Q: The target is the Antitoxin Xre/MbcA/ParS-like toxin-binding domain-containing protein from Pseudomonadota: MTENFAVQYSKVLKRATQVLGSREAAERWMAAPALGLERRRPIDMLSNAEDLEVLETFLGRIEYGVYH

The starting nanobody, numbered sequentially along its chain, is: EVQLVESGGGLVQPGRSLTLSCAASGFTISGYLLGWYRQAPGKQRELVAAIVAVGTRYADSVKGRFTISRDNAKNSIYLQMNSLRPEDTALYYCAAVDVDDPSIKYWGQGTQVTVSS

Backbone model:
Amino acid sequence: MTENFAVQYSKVLKRATQVLGSREAAERWMAAPALGLERRRPIDMLSNAEDLEVLETFLGRIEYGVYH
Amino acid sequence: EVQLVESGGGLVQPGRSLTLSCAASGFTISGYLLGWYRQAPGKQRELVAAIVAVGTRYADSVKGRFTISRDNAKNSIYLQMNSLRPEDTALYYCAAVDVDDPSIKYWGQGTQVTVSS
Repeated sequence: MTENFAVQYSKVLKRATQVLGSREAAERWMAAPALGLERRRPIDMLSNAEDLEVLETFLGRIEYGVYH
Repeated sequence: EVQLVESGGGLVQPGRSLTLSCAASGFTISGYLLGWYRQAPGKQRELVAAIVAVGTRYADSVKGRFTISRDNAKNSIYLQMNSLRPEDTALYYCAAVDVDDPSIKYWGQGTQVTVSS
């Protein structure tokens, strides 16, 4: 399962780039602890399906729902 | 021609340190996810450490003991391995994966690390 790290990093980074507006913002997000993720870094959340779902939900809320 | 060449492996006693080096040629390491993987006999290859543009990730079994680093001027990455244990014995591989197209992967041939009394 660690062999999937690069695939998941690429997938989540592309999604975060779309949501956050730039590759640089997405890279910073991946590497930084976030309060909305219980102070976890997204790069540490790429190894199981539950954490990946949390990341997508988090990004989806930024994009569509908790806006404004 | 793309190559990744590992060096620095060897036989060491438990508790000692080694530094592995990986020199890349035929491409610039920026834009790639770079990592060290290891494979012990009879086991699957596992990620040991990865480095990206901003950030690093380590396997739990090596956190606090191993450090991955990058030198863009030398187009190289390194793995500092401290407090080595017999269970760290493995063939260590350097790998580079294109972040924008993860089907593009390059692997080195490996360097053996053996930790034994």

A: Every structure and binding effect here is inferred by computation rather than measured.

Q: Binder D100, in CDR3, forms a salt bridge with target R23 and a backbone hydrogen bond to target K14. Does D100→G favour binding or disfavour it?

A: The prediction strongly disfavours it. No reliable bound arrangement emerges. Glycine removes the charge and may loosen the loop, either of which could matter. The starting design remains the baseline.

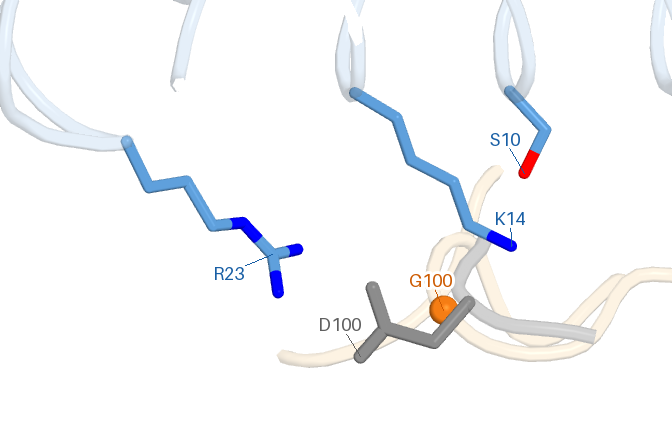
D100→G beside target S10, K14 and R23, with the old side chain gray, the new residue orange and target residues blue. Here and below, any dashes link polar atoms that lie close in one sampled model; the text counts only contacts that most of the models share.

Q: Binder K105, in CDR3, has no consistent target contact. In what direction, if any, would K105→E move binding?

A: Upward, as computed, and this design becomes the baseline. The glutamate lies near target E3, a like charge, so the contacts do not explain the gain.

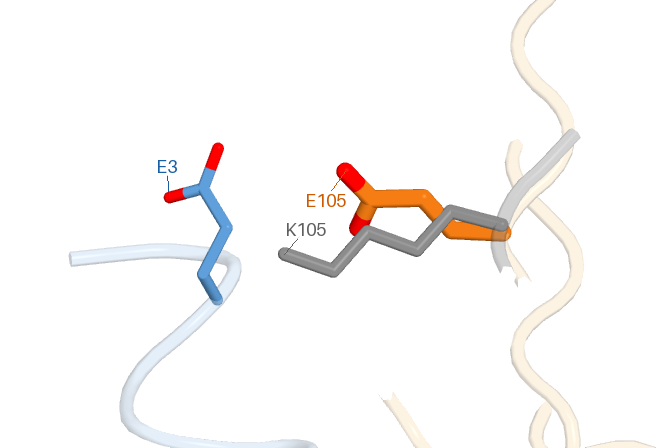
K105→E near target E3.

Q: Binder A50, in CDR2, rests against target F5. Claim: A50→F binds better than the baseline. Agree or disagree?

A: Disagree; it is predicted to bind far worse. The ring still meets F5, but despite new contacts nearby, binder L33 loses F5 and binder R57 stops packing against target I43. The bulk probably displaces its neighbours.

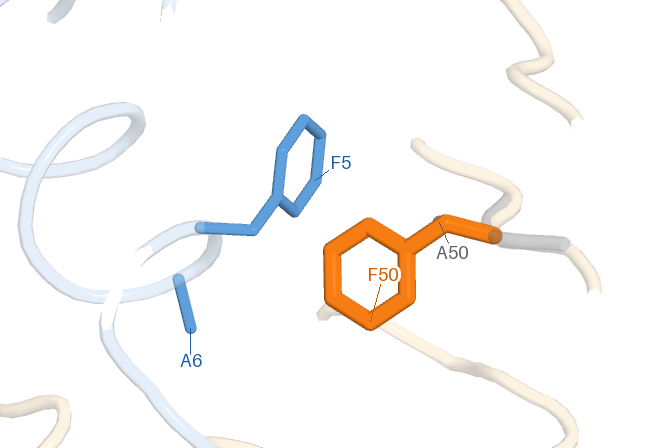
A50→F with target F5 and A6.

Q: Binder A53, in CDR2, grazes target E27, while V99, in CDR3, contacts target Y9 and hydrogen-bonds through its backbone to S10. Does A53→P with V99→I outperform the baseline?

A: No, its modelled binding is much weaker. The proline meets target Y9 and E27, and the isoleucine trades Y9 for target L13 and R23. The nanobody shifts, losing backbone bonds to target R41 and K14. That may be the cost, though neither substitution can be singled out.

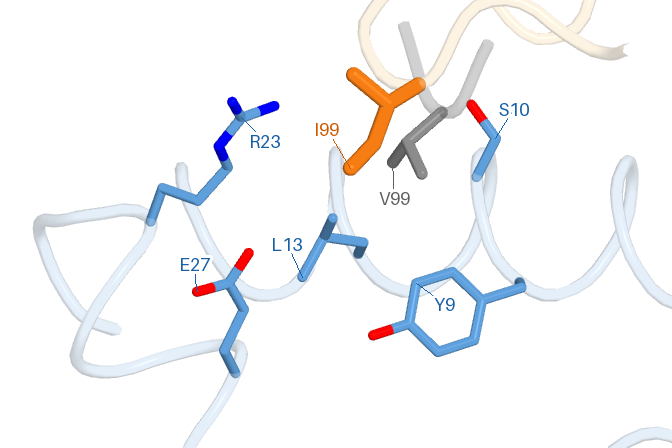
V99→I among target Y9, S10, L13 and R23.

Q: Binder L33, in CDR1, touches target F5, A6 and Y9, and V54, in CDR2, touches target E27. Suppose L33→F and V54→D are introduced. What happens to binding?

A: It is expected to weaken. The phenylalanine loses Y9, the aspartate only brushes target R28 and A31, and binder R57 loses its salt bridge to target D44. Poorer packing or an acid placed near E27 could contribute.

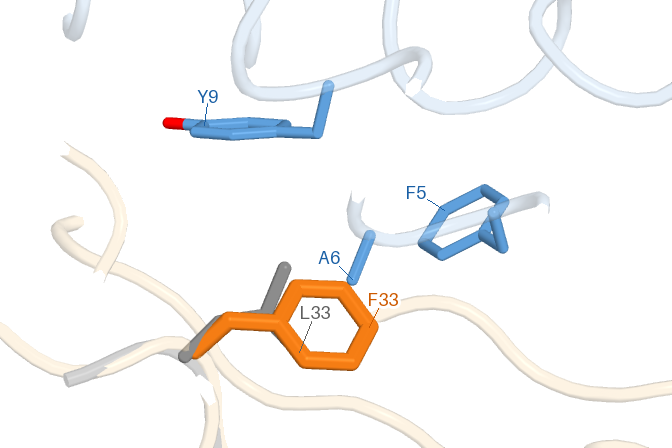
L33→F against target F5, A6 and Y9.

Q: Binder G55, in CDR2, just reaches target A31. Does G55→I favour binding or disfavour it?

A: It disfavours predicted binding heavily. Isoleucine reaches target M30, A31 and I43, but binder V54 and R57 lose their packing against target E27 and D44, respectively. The loop may need glycine's small size or backbone freedom.

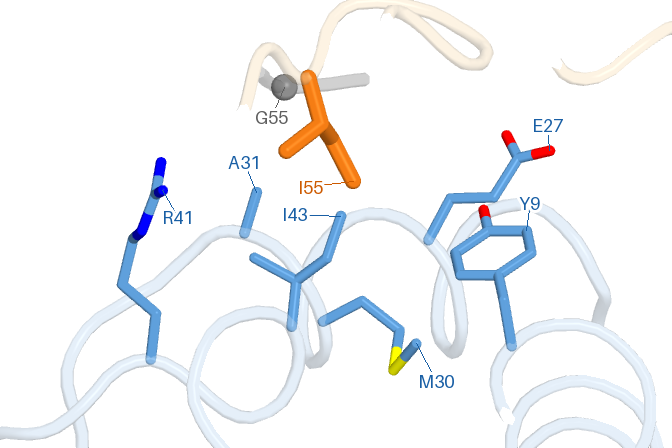
G55→I near target M30, A31 and I43.

Q: Which way, if any, would L33→F alone move binding, replacing the leucine against target F5, A6 and Y9?

A: Sharply downward in the prediction, with no dependable placement on the target. A rigid ring probably fits poorly where leucine sits. Why the design that also carries V54→D suffers less is unclear.

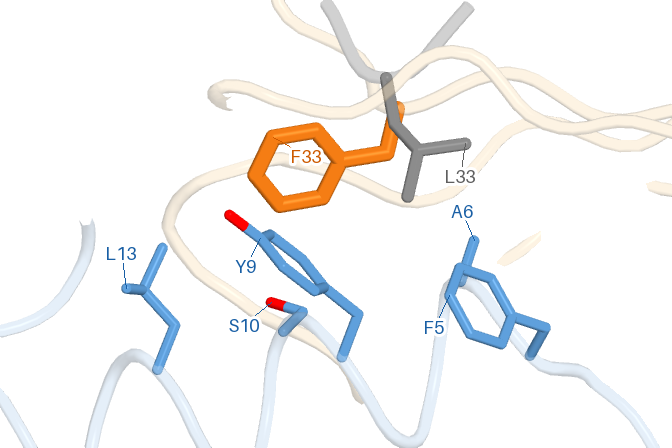
L33→F with target F5, A6, Y9, S10 and L13.

Q: Claim: A50→W, replacing the binder's alanine beside target F5, improves on the baseline. Agree or disagree?

A: Disagree; computed binding is far worse. Tryptophan contacts target F5 and A6, but binder L47, in the framework, loses F5, and binder R57 loses its packing and hydrogen bond with target I43. As with phenylalanine, crowding seems likely.

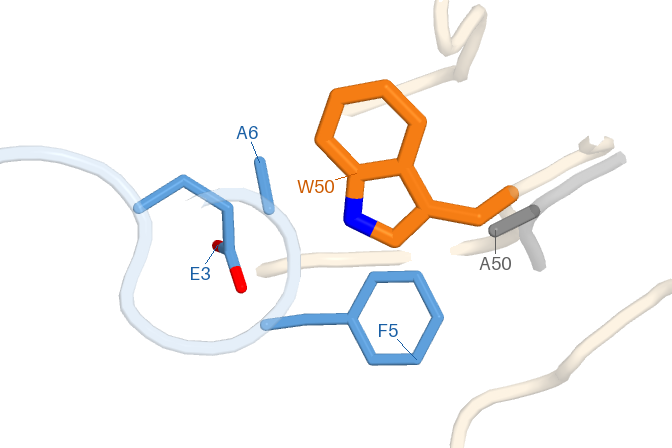
A50→W beside target E3, F5 and A6.

Q: L33→Q puts a polar group in place of the leucine touching target F5, A6 and Y9. Does this design outperform the baseline?

A: No, it is predicted to underperform badly. Glutamine keeps Y9 and hydrogen-bonds to target S10, but gives up F5 and A6. The nanobody repositions, bringing its Y37 to target N4 and F5 while losing bonds to target R41 and I43. Together with L33→F, this suggests that leucine's shape and nonpolar character both count.

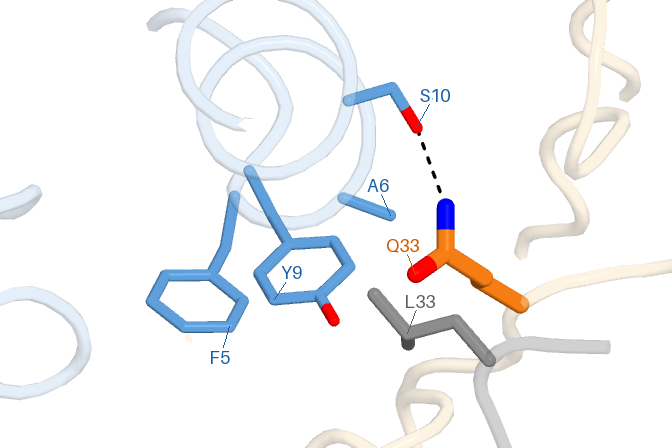
L33→Q with target F5, A6, Y9 and S10.

Q: Binder V52, in CDR2, lies against target Y9. Suppose V52→W is introduced. What happens?

A: Binding is expected to weaken greatly. The complex cannot be modelled with confidence, so no contacts explain it, but tryptophan is plausibly too large for the space beside Y9.

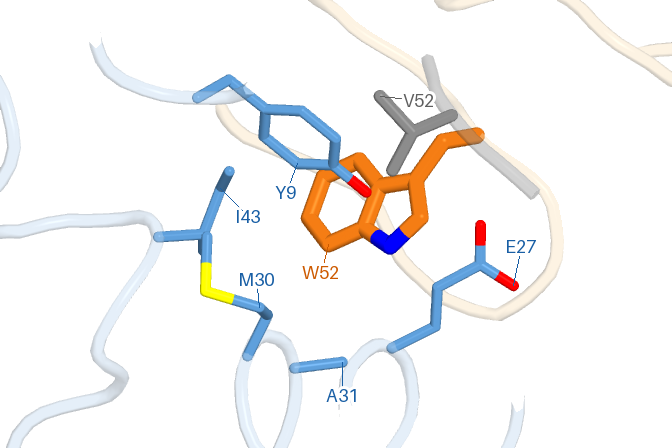
V52→W among target Y9, E27, M30, A31 and I43.

Q: Binder V99 contacts target Y9 and makes a backbone bond to target S10. Does V99→Y favour binding or disfavour it?

A: It is strongly disfavoured in the prediction. Tyrosine keeps both interactions, so the contacts leave the drop unexplained.

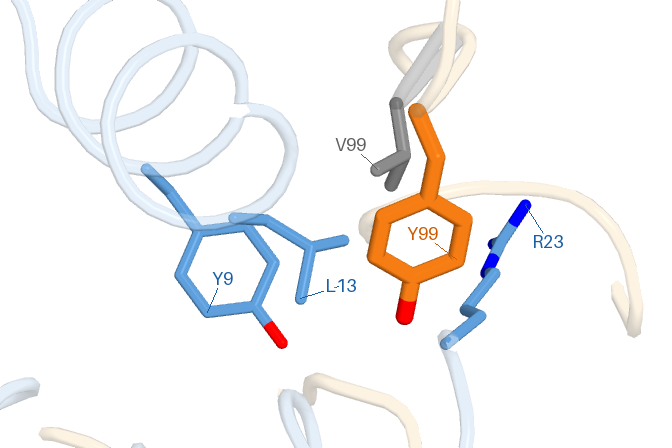
V99→Y near target Y9, L13 and R23.

Q: Binder A53 skims target E27. Binder R57, in CDR2, lies along target F5, I43 and D44, bonding to the I43 backbone and pairing with the D44 charge. Where would A53→Y with R57→K move binding?

A: Downward, as modelled. Tyrosine settles against E27, while lysine keeps F5 and the salt bridge but loses I43 and the packing against D44. That reduced coverage may matter, though the tyrosine could also be responsible.

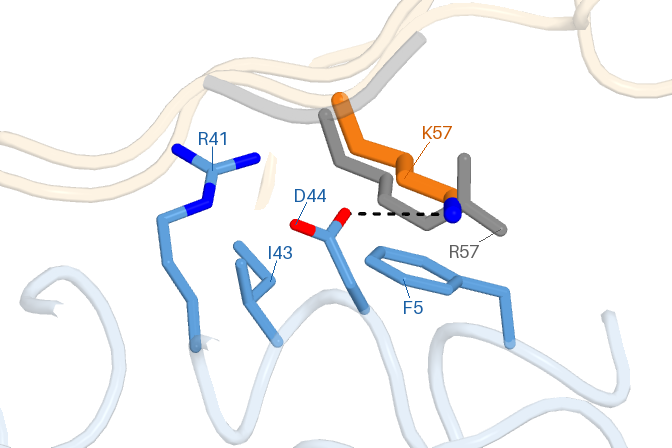
R57→K with target F5, R41, I43 and D44.

Q: Claim: A50→P, at the binder's contact with target F5, binds better than the baseline. Agree or disagree?

A: Disagree; predicted binding is much worse. Proline retains F5, but binder R57 loses target I43 and its packing against D44. Proline may distort the backbone, and all three replacements for this alanine disturb the I43 contact.

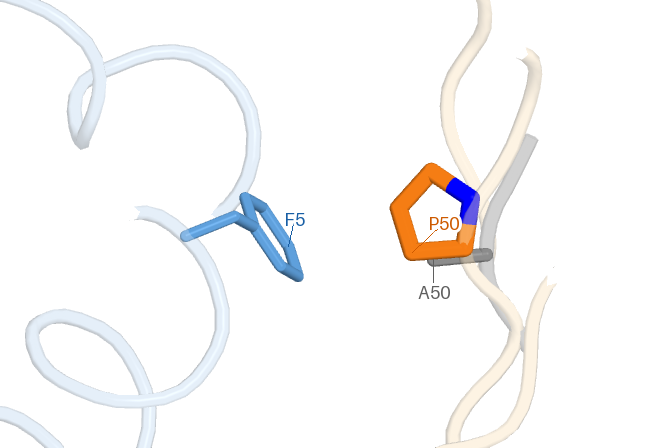
A50→P beside target F5.

Q: Does A53→L, replacing the alanine that lightly touches target E27, outperform the baseline?

A: No, its computed binding falls far short. Leucine makes fuller contact with E27, perhaps shielding that charge from water without offering a polar partner. Size alone is a doubtful explanation, since the design with tyrosine here and R57→K loses less.

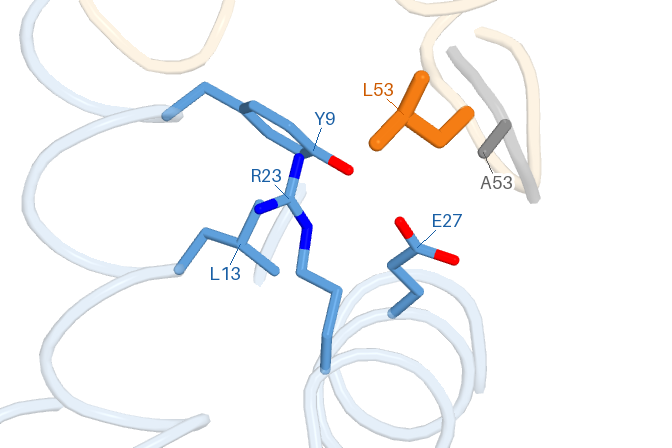
A53→L near target Y9, L13, R23 and E27.

Q: Binder D98, in CDR3, makes no lasting contact with the target. Suppose D98→L is introduced. What happens to binding?

A: It is predicted to improve, and D98→L joins K105→E in the baseline. Leucine has no stable target contact either, and binder D100 loses its backbone bond to target K14, so the contacts offer no explanation. An effect on loop shape or overall charge is possible.

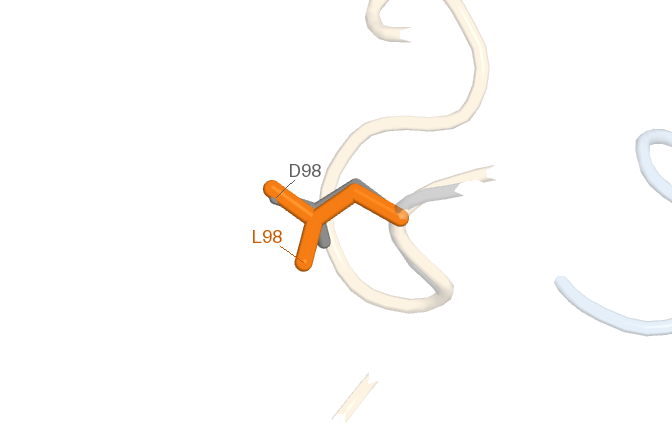
D98→L, with no target residue close enough to draw.

Q: In CDR2, binder V52 touches target Y9, and the backbone of binder T56 bonds to target R41. Does V52→S with T56→Y favour binding or disfavour it?

A: The pair greatly disfavours modelled binding. Serine touches and hydrogen-bonds to Y9, and the R41 bond survives, but packing against target D44 and V7 is lost elsewhere. A hydroxyl may be a poor exchange for valine's nonpolar surface, although the two substitutions are not separated.

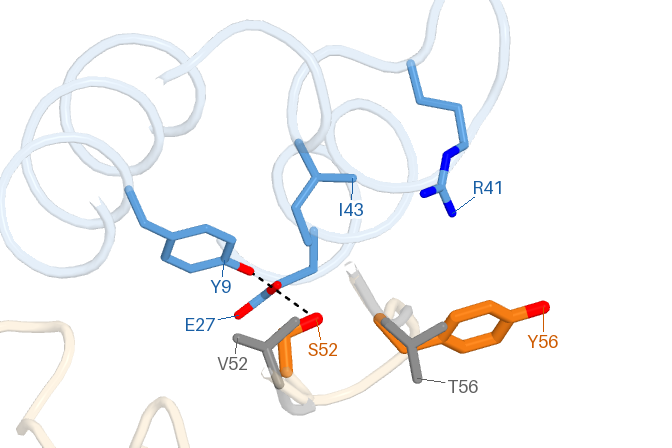
V52→S and T56→Y with target Y9, E27, R41 and I43.

Q: Binder D100 pairs with target R23, and P102, also in CDR3, sits against target V7 and S10. In what direction, if any, would D100→I with P102→Q move binding?

A: Steeply downward, by prediction, and no convincing complex emerges. Both designs that remove D100 fare this way, which points to its salt bridge, though the glutamine may contribute here.

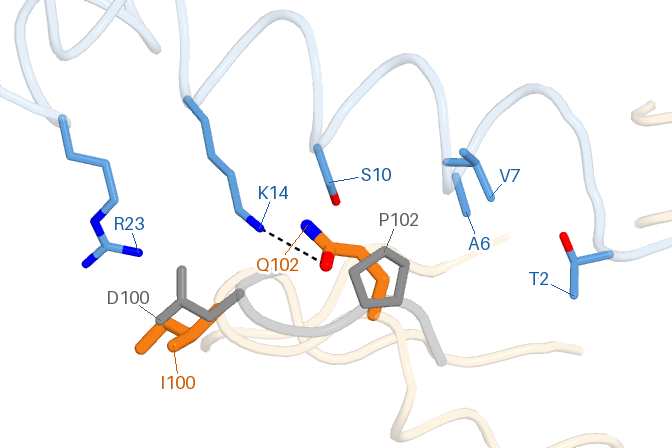
D100→I and P102→Q near target V7, S10, K14 and R23.

Q: Binder V54 touches target E27, and binder R57 spans target F5, I43 and D44. Claim: V54→G with R57→Y beats the baseline. Agree or disagree?

A: Disagree; predicted binding is about equal, so the baseline stays. Glycine only skims target E27 and A31. Tyrosine covers F5, I43 and D44 without arginine's hydrogen bond or salt bridge. Its ring may compensate for them, or the two substitutions may offset each other.

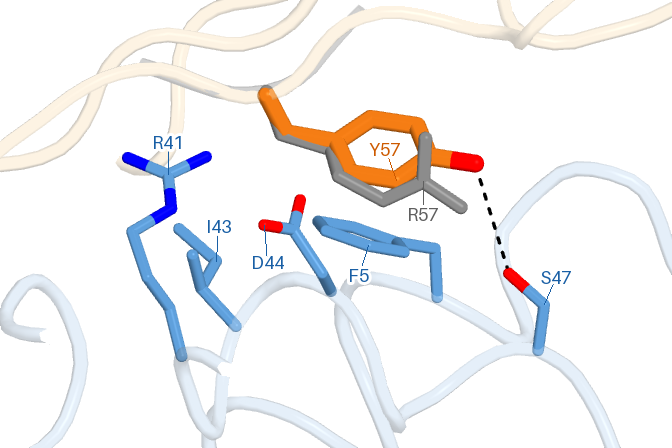
R57→Y against target F5, I43 and D44.

Q: Take R57→Y at that same patch with P102→V, replacing the proline against target V7 and S10. Does this design outperform the baseline?

A: Yes, it is computed to bind better, and both substitutions are kept. Tyrosine again covers target F5, I43 and D44, while valine retains only V7. Aromatic packing and a less constrained CDR3 could each help, but neither substitution is tested alone.

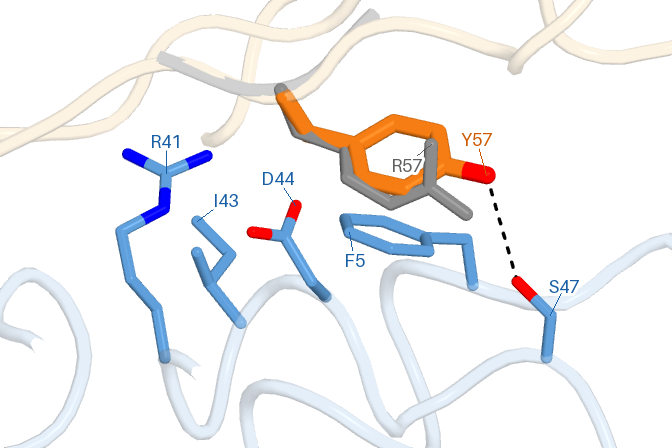
R57→Y with target F5, R41, I43, D44 and S47.

Q: Which design ranks highest overall?

A: The one carrying R57→Y, D98→L, P102→V and K105→E. It has a confidently modelled interface and is predicted to bind far better than the start: EVQLVESGGGLVQPGRSLTLSCAASGFTISGYLLGWYRQAPGKQRELVAAIVAVGTYYADSVKGRFTISRDNAKNSIYLQMNSLRPEDTALYYCAAVLVDDVSIEYWGQGTQVTVSS

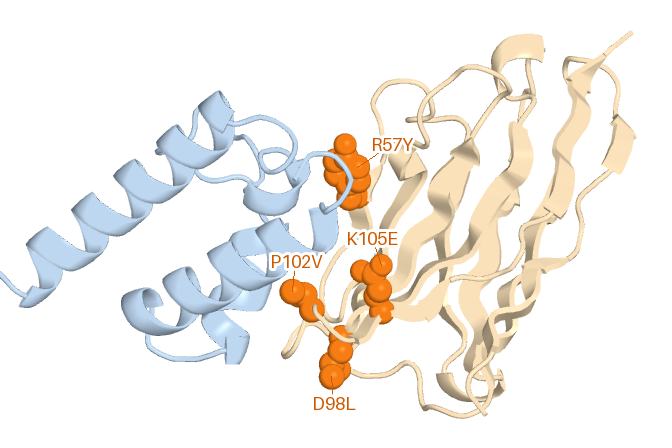
The whole final complex, with the target pale blue, the binder pale orange and side chains that differ from the start as orange spheres.

Q: What does this target want from a binder?

A: The predictions favour closely fitted nonpolar side chains along the target helix bearing F5, A6, V7 and Y9. These come from binder leucines 33 and 47 and valines 52, 97, 99 and 102. Binder V54 adds contact with target E27. Position 57 suits a side chain that spans target F5, I43 and D44, as tyrosine and arginine both do.

Around that core, the favoured design keeps binder D100 paired with target R23 and shows a salt bridge from framework R45 to target E3. The backbones of binder T56 and V99 bond to target R41 and S10, respectively. Binder L98 and E105 are favoured too, for reasons the contacts do not reveal.

The predictions argue for keeping binder A50, A53 and G55, and against aromatic rings at 33, 50, 52 or 99, glutamine at 33, or losing the acid at 100. Even a side chain that touches more of the target can lower predicted binding, apparently by disturbing its neighbours.